The target is an integrase DNA-binding domain-containing protein from Pseudomonadota, and the sequence used here may represent a single domain of it. Its binding site combines strands rich in lysine and arginine with a helix bearing glutamines and aliphatic side chains.

Target sequence: MPIDMQCRTAKPKEKFYRLNDFNGLYLEVKPNGKKAWRYRFTLNGKSSMFALGEYPTVELAEARERCEQARKQVADGVSPTQARQLDKIRKVNDASNTFELIAKE

Starting design, a 93-residue minibinder: MDKLDRAIELAEEKLGEPVENAFEIEDKKYGKFYGLVAIIEEDEEEKGKQKIRYIFLDKNFEVKEIKELTFNRLFTEDELEEILKKELEKLLQ

A model of the two together, with the target as the first chain:
Amino acid sequence: MPIDMQCRTAKPKEKFYRLNDFNGLYLEVKPNGKKAWRYRFTLNGKSSMFALGEYPTVELAEARERCEQARKQVADGVSPTQARQLDKIRKVNDASNTFELIAKE
Amino acid sequence: MDKLDRAIELAEEKLGEPVENAFEIEDKKYGKFYGLVAIIEEDEEEKGKQKIRYIFLDKNFEVKEIKELTFNRLFTEDELEEILKKELEKLLQ
């Protein structure tokens, strides 16, 4: 059975579970039925998971391509997870506080 | 399976959530611990809040603490590690 068919037909269970691919890429199947591509890596003695998108919007071939890009960042000593978290924090804080900051000054 | 991966697997079983971050924390007196964090997304998107559930395991993979914390801002991985280090210091006092 092709790995893509496994992704399509995977059914939710009481707990999340994973369908493993290669190079640290896997599909995480949540109890609510959502299927998320994740890349697991270790950098500086820390383990992190990096989100690569949701199935089927992001299919296996694209997930593998995104995983390869993230692997290159890790090879350069850069945590893609940390970078995305920092960017997310900046966007949330800007949206929440932009008017307040301007009003105070 | 290396020790950090084993710790993650045990933590996911205990927390019921995917582990987003896992840290090894060395204590000078008591040795190595594992700090493992799940991020609970429901509060994060609505108000810039972040809810986490974490677990500490000792070097023998025994549970030392499971706790849930809610913050009014989002934290980076490095910030979460510092928070866990402080919580471990409190636990070991």

In the starting complex, binder Glu20 and Ala22 form backbone hydrogen bonds with the backbone of target Met49 and Ser47. The binder's first helix meets target Phe16, Arg18 and Lys46, while acidic residues in its second helix reach target Lys46, Ser48 and Gln82. All structures and binding effects described here are computed, and none has been tested experimentally.

The Glu13Lys variant is predicted to bind much more weakly than the starting design. Glu13, in the binder's first helix, only grazes target Lys15. Reversing its charge may cause repulsion, but the variant has no reliably modeled binding position, so that explanation is tentative.

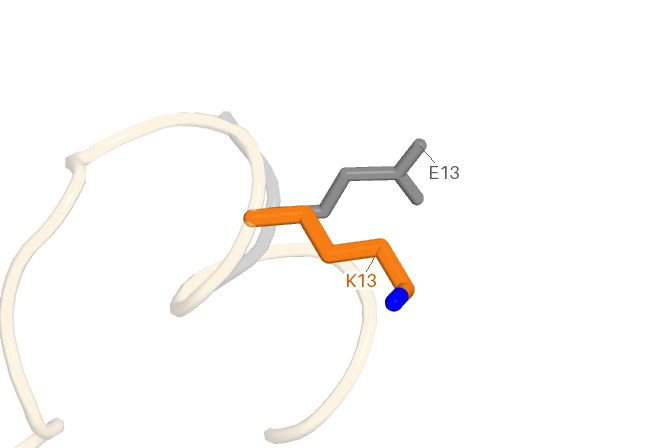
Glu13Lys is overlaid on the parent's pose, with the old side chain gray and the new one orange; target residues, blue in close-ups, are too distant to appear here. Only one of the repeated predictions is pictured each time, with dashes for its possible hydrogen bonds; a bond that most other predictions lack is treated as absent in the text.

Glu41Arg is also predicted to bind much more weakly. This binder loop glutamate has no stable target contact, and the variant cannot be placed with confidence. Added positive charge may suit the basic site poorly, though no specific contact accounts for the loss.

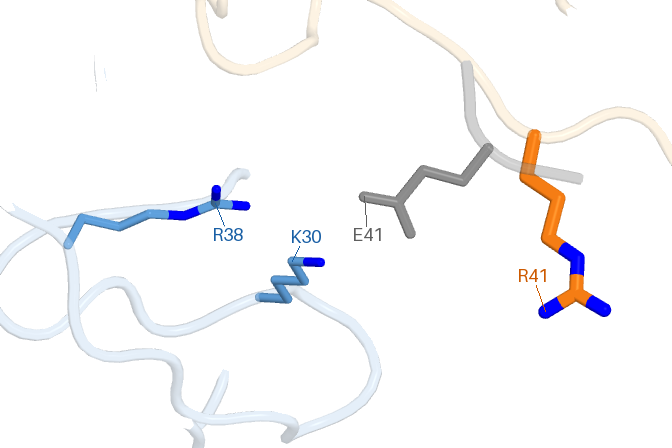
Glu41Arg is overlaid on the parent's pose, with target Lys30 and Arg38.

With Asn21His, the design is predicted to bind more tightly, and it becomes the parent sequence. Asn21, on the binder's first strand, lightly touches target Ser47 and Ser48. Histidine keeps these contacts and also brushes target Thr81 and Gln85, so its larger ring may better fill the space between the target's strand and helix.

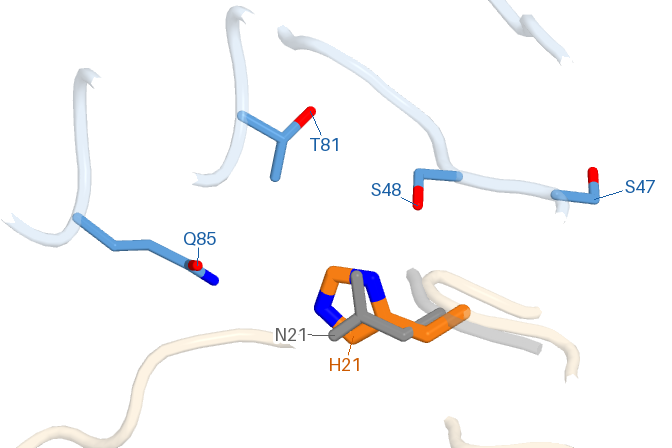
Asn21His is shown with target Ser47, Ser48, Thr81 and Gln85.

Leu74Ala is predicted to bind more weakly than the new parent. The leucine sits in a binder loop at the fringe of target Lys88 and Ile89, whereas alanine makes no lasting contact. Even this marginal nonpolar contact seems useful.

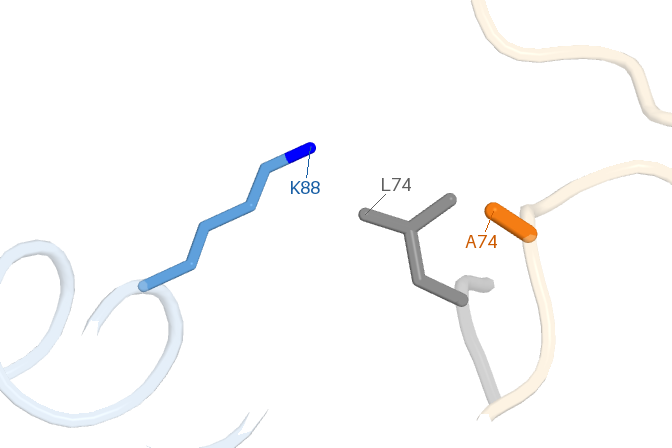
Leu74Ala is shown beside target Lys88.

At the neighboring loop position, Phe75Met gives much weaker predicted binding. The phenylalanine's light contact with target Gln85 disappears. Elsewhere, binder Val19 loses its backbone hydrogen bond to target Arg40, and binder Glu42 loses its salt bridge to target Lys88. A flexible methionine may support the loop's shape less well than a ring does.

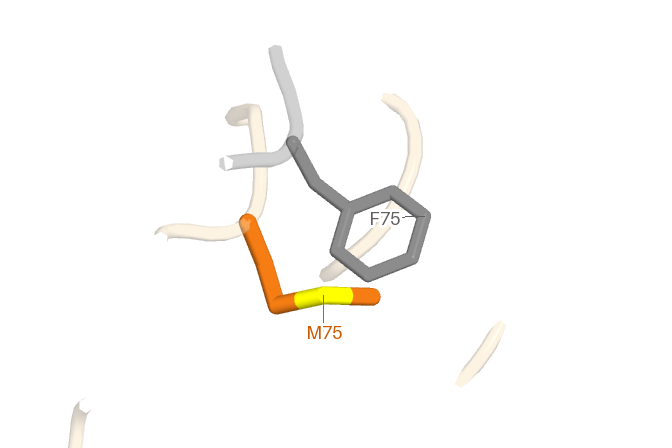
Phe75Met is shown with no target residue near enough to draw.

The Glu12Pro variant is predicted to bind more weakly. Binder Glu12 rests against target Phe16 and forms a salt bridge with target Arg18, while proline retains only a faint contact with that phenylalanine. The binder shifts, gaining contacts with target Met49 and a salt bridge from its Asp5 to target Arg40, but losing others, including its Val19 hydrogen bond. Both the missing charge and proline's tendency to disrupt helices could contribute.

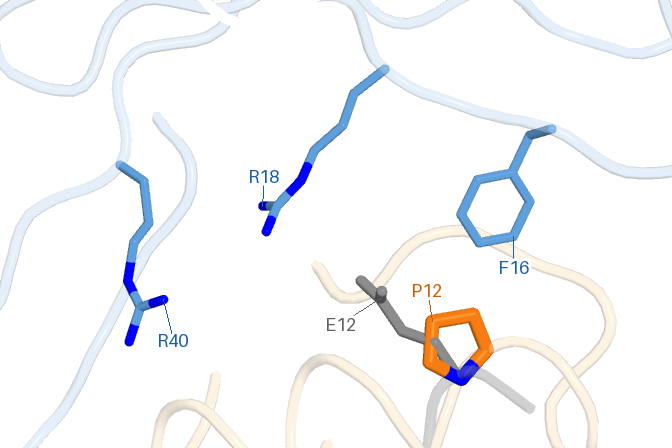
Glu12Pro is shown with target Phe16, Arg18 and Arg40.

Leu74Ser weakens predicted binding. Like alanine, serine gives up the light contacts with target Lys88 and Ile89, and here the binder also shifts. Together, these variants suggest that a small side chain, polar or not, cannot reach far enough from this loop position.

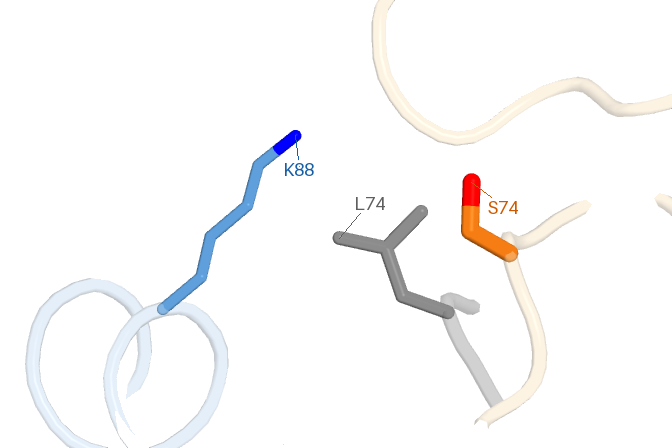
Leu74Ser is shown beside target Lys88.

The Glu20Asp variant is predicted to bind more tightly, and the mutation is carried forward. The shorter side chain loses its salt bridge to target Arg38 while the backbone stays paired with target Met49. Binder His21 now lies against target Lys46 and hydrogen bonds to the backbone of target Ser47, although binder Leu4 loses its packing against that serine. Releasing the salt bridge may let the paired strands settle into a better fit.

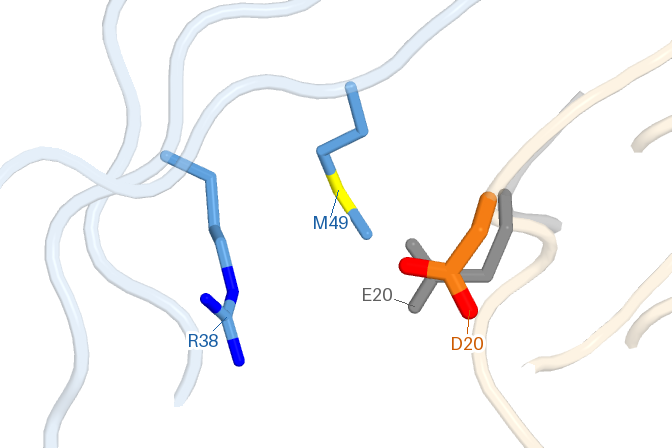
Glu20Asp is shown with target Arg38 and Met49.

With the reversion His21Asn, the design is predicted to bind much more weakly. Histidine's packing against target Lys46 and its hydrogen bonds to target Ser47 and Ser48 give way to glancing contacts with the serines. Binder Leu4 also leaves target Lys46, and a new hydrogen bond from binder Glu77 to target Ser79 does not appear to compensate. This parent seems to rely on histidine to secure the strand.

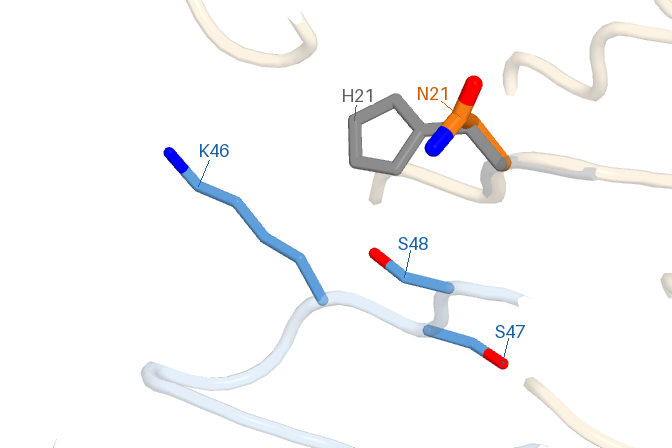
His21Asn is shown with target Lys46, Ser47 and Ser48.

Pro18Tyr and Ile39His together give much weaker predicted binding. In its binder loop, tyrosine keeps proline's packing against target Phe16 and Glu28 and adds target Met49. On the binder's second strand, histidine loses isoleucine's slight contact with target Gln85. The binder moves, rearranging its contacts along the target helix. Lost loop rigidity or disturbed strand packing could be responsible, but the mutations cannot be judged separately.

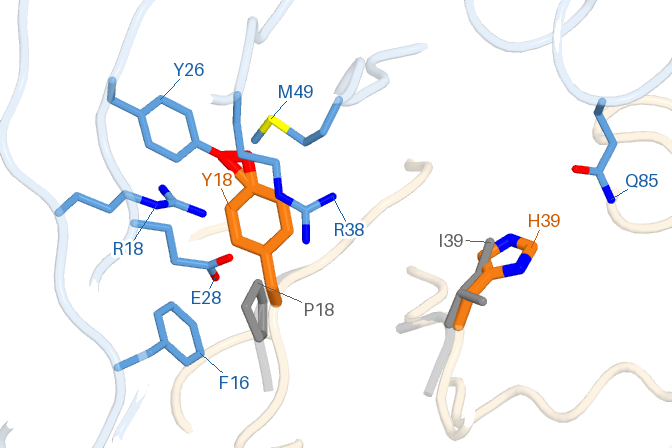
Pro18Tyr and Ile39His are shown with target residues including Phe16, Glu28, Met49 and Gln85.

A variant combining Asp2Ser and Lys49Phe is predicted to bind about as tightly as the parent sequence, which is retained. Neither binder loop position engages the target before or after. New contacts elsewhere, including those to target Gln85 and Lys88, may offset the loss of binder His21's contacts with target Lys46 and Ser47.

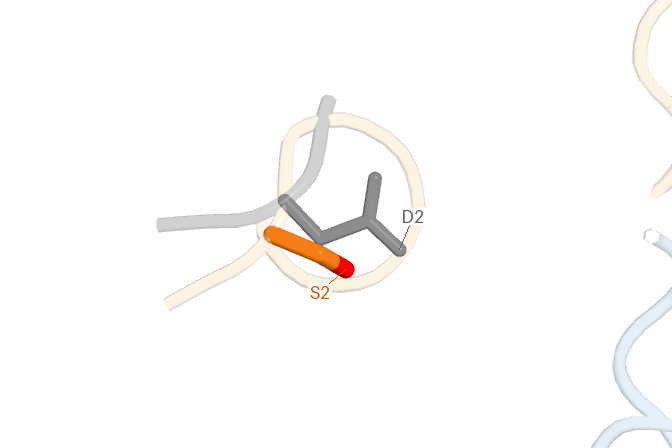
Asp2Ser is shown with no target residue in drawing range.

Gly48Asp with Glu79Pro is predicted to bind much more weakly. The binder's loop glycine loses a faint contact with target Val92, and its helical glutamate loses one with target Ile89. The pose changes, and binder Leu4 and His21 no longer rest against target Lys46. Replacing glycine and introducing proline both restrict the backbone, so either mutation could be the cause.

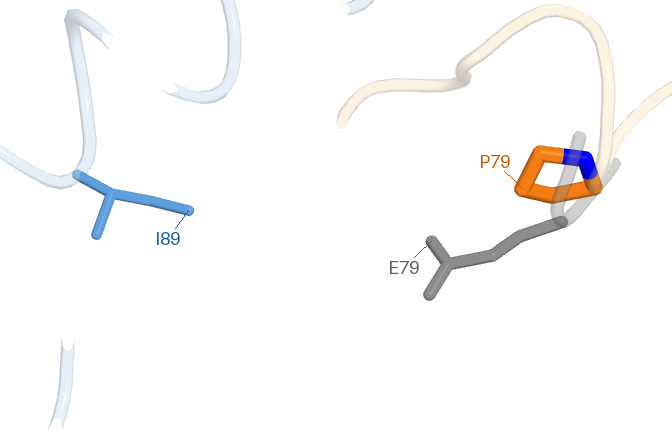
Glu79Pro is shown beside target Ile89.

Leu74Ile leaves predicted binding essentially unchanged and is not adopted. In this parent, the leucine packs against target Lys88 and Ile89, and isoleucine does the same. Salt bridges appear from binder Glu42 and Glu45 to target Arg38 and Lys88, respectively, without a net benefit. Set beside alanine and serine, this suggests that hydrophobic bulk matters more here than exact branching.

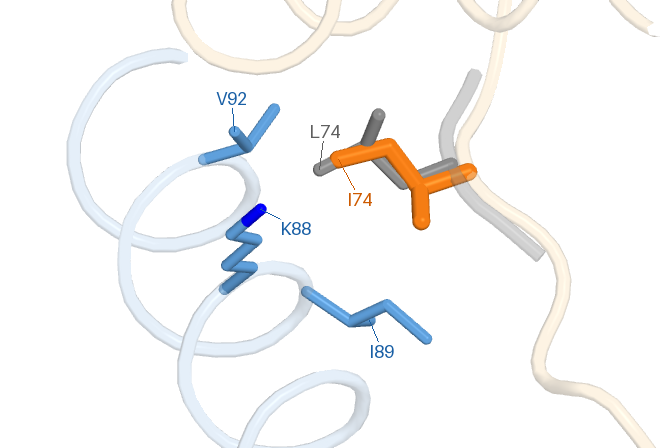
Leu74Ile is shown with target Lys88, Ile89 and Val92.

The variant carrying Glu24Lys and Phe75Pro is predicted to bind more tightly and becomes the parent sequence. Binder position 24, on the first strand, has no steady contact with either side chain. Proline at 75 trades light contacts with target Gln85 and Ile89 for packing against target Leu101. Binder Phe71 and Asn72 gain packing against target Leu101 and Ile102, and binder Glu41 pairs with target Lys30, while binder Leu74 and Thr76 give up some contact with the target helix. Unlike methionine, proline may hold the loop in a shape that suits the target's C-terminal segment, although its effect is not isolated from that of Glu24Lys.

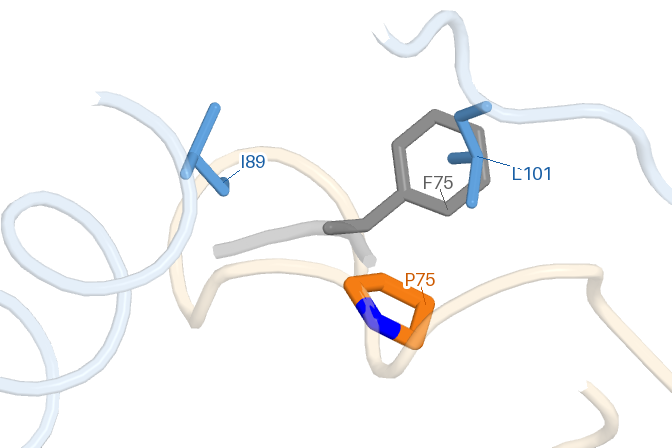
Phe75Pro is shown with target Ile89 and Leu101.

With Glu12Tyr and Arg73Met, the design is predicted to bind much more weakly. Tyrosine still lies against target Phe16 but cannot keep glutamate's salt bridges to target Arg18 and Arg40. In the binder loop, arginine's packing against target Ile89, Phe99 and Leu101 becomes methionine's against target Asn97, Thr98 and Phe99. A need for negative charge at position 12 would agree with Glu12Pro, though the altered loop packing may also matter.

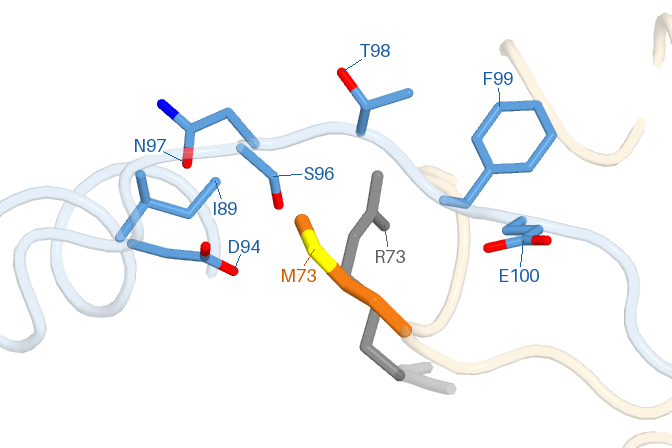
Arg73Met is shown with target residues including Ile89, Asn97, Thr98 and Phe99.

Leu4Ile combined with Glu77Lys is predicted to bind more weakly. In the binder's first helix, packing against target Lys46 loosens to slight contacts around that residue. In the second helix, lysine keeps contact with target Thr81 but loses glutamate's hydrogen bonds to target Ser48, Ser79 and Gln82. Its amine cannot accept hydrogen bonds from serine as a carboxylate can, which may explain part of this shared result.

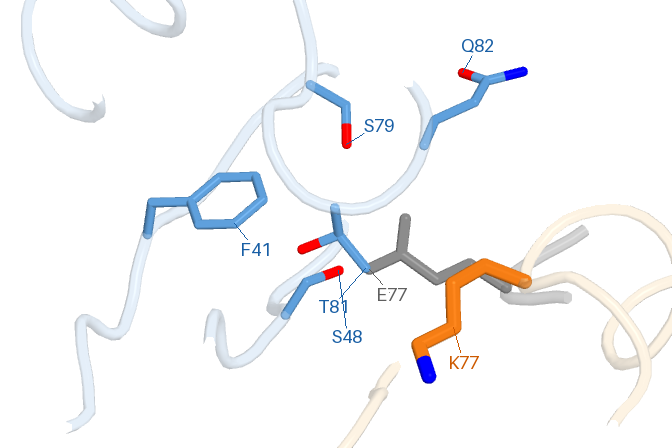
Glu77Lys is shown with target Phe41, Ser48, Ser79, Thr81 and Gln82.

Pairing Asp2Ser with His21Asn makes little difference to predicted binding, so the parent sequence stays. Binder position 2 remains out of contact, and asparagine again loses histidine's hydrogen bonds to target Ser47 and Ser48, while binder Lys24 gains packing against target Gly45. The same reversion is costly in the earlier parent. The broader interface may now depend less on histidine, though compensation by Asp2Ser cannot be excluded.

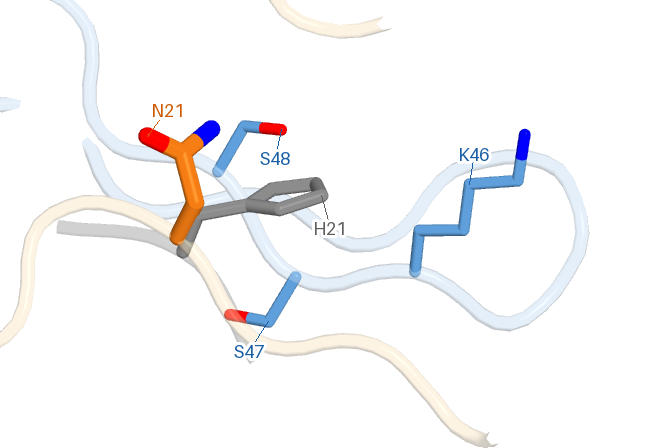
His21Asn is shown alongside target Lys46, Ser47 and Ser48.

The best design overall carries Glu20Asp, Asn21His, Glu24Lys and Phe75Pro, and is predicted to bind much more tightly than the starting design, with a confidently modeled interface.

Final sequence: MDKLDRAIELAEEKLGEPVDHAFKIEDKKYGKFYGLVAIIEEDEEEKGKQKIRYIFLDKNFEVKEIKELTFNRLPTEDELEEILKKELEKLLQ

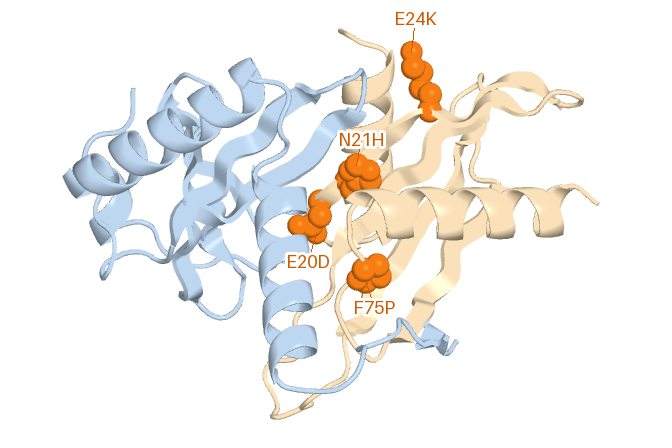
The final complex shows the target in pale blue, the binder in pale orange, and side chains that differ from the start as orange spheres.

The predictions favor a binder that pairs backbone to backbone with two stretches of this target. Binder Asp20 and Ala22 pair with target Met49 and Ser47, while binder Thr70 and Asn72 pair with target Lys104 and Ile102. Aspartate is preferred to glutamate at binder position 20, and histidine helps at 21, depending on the surrounding sequence. Binder Phe71, Arg73 and Pro75 supply packing around target Leu101, and position 74 favors a bulky aliphatic side chain in the parents where it is varied. Glutamate appears to suit binder position 12, facing target Arg18 and Arg40, and position 77, facing target Ser48 and Ser79, although the evidence for 77 comes from a double mutation.

The predictions disfavor replacing the binder's glutamates at 13 or 41 with basic residues, small side chains at 74, methionine at 75 and proline at 12. Proline in the second helix also fares poorly, in combination with another mutation. Positions that make little direct contact deserve care too, since changing them can sharply weaken predicted binding.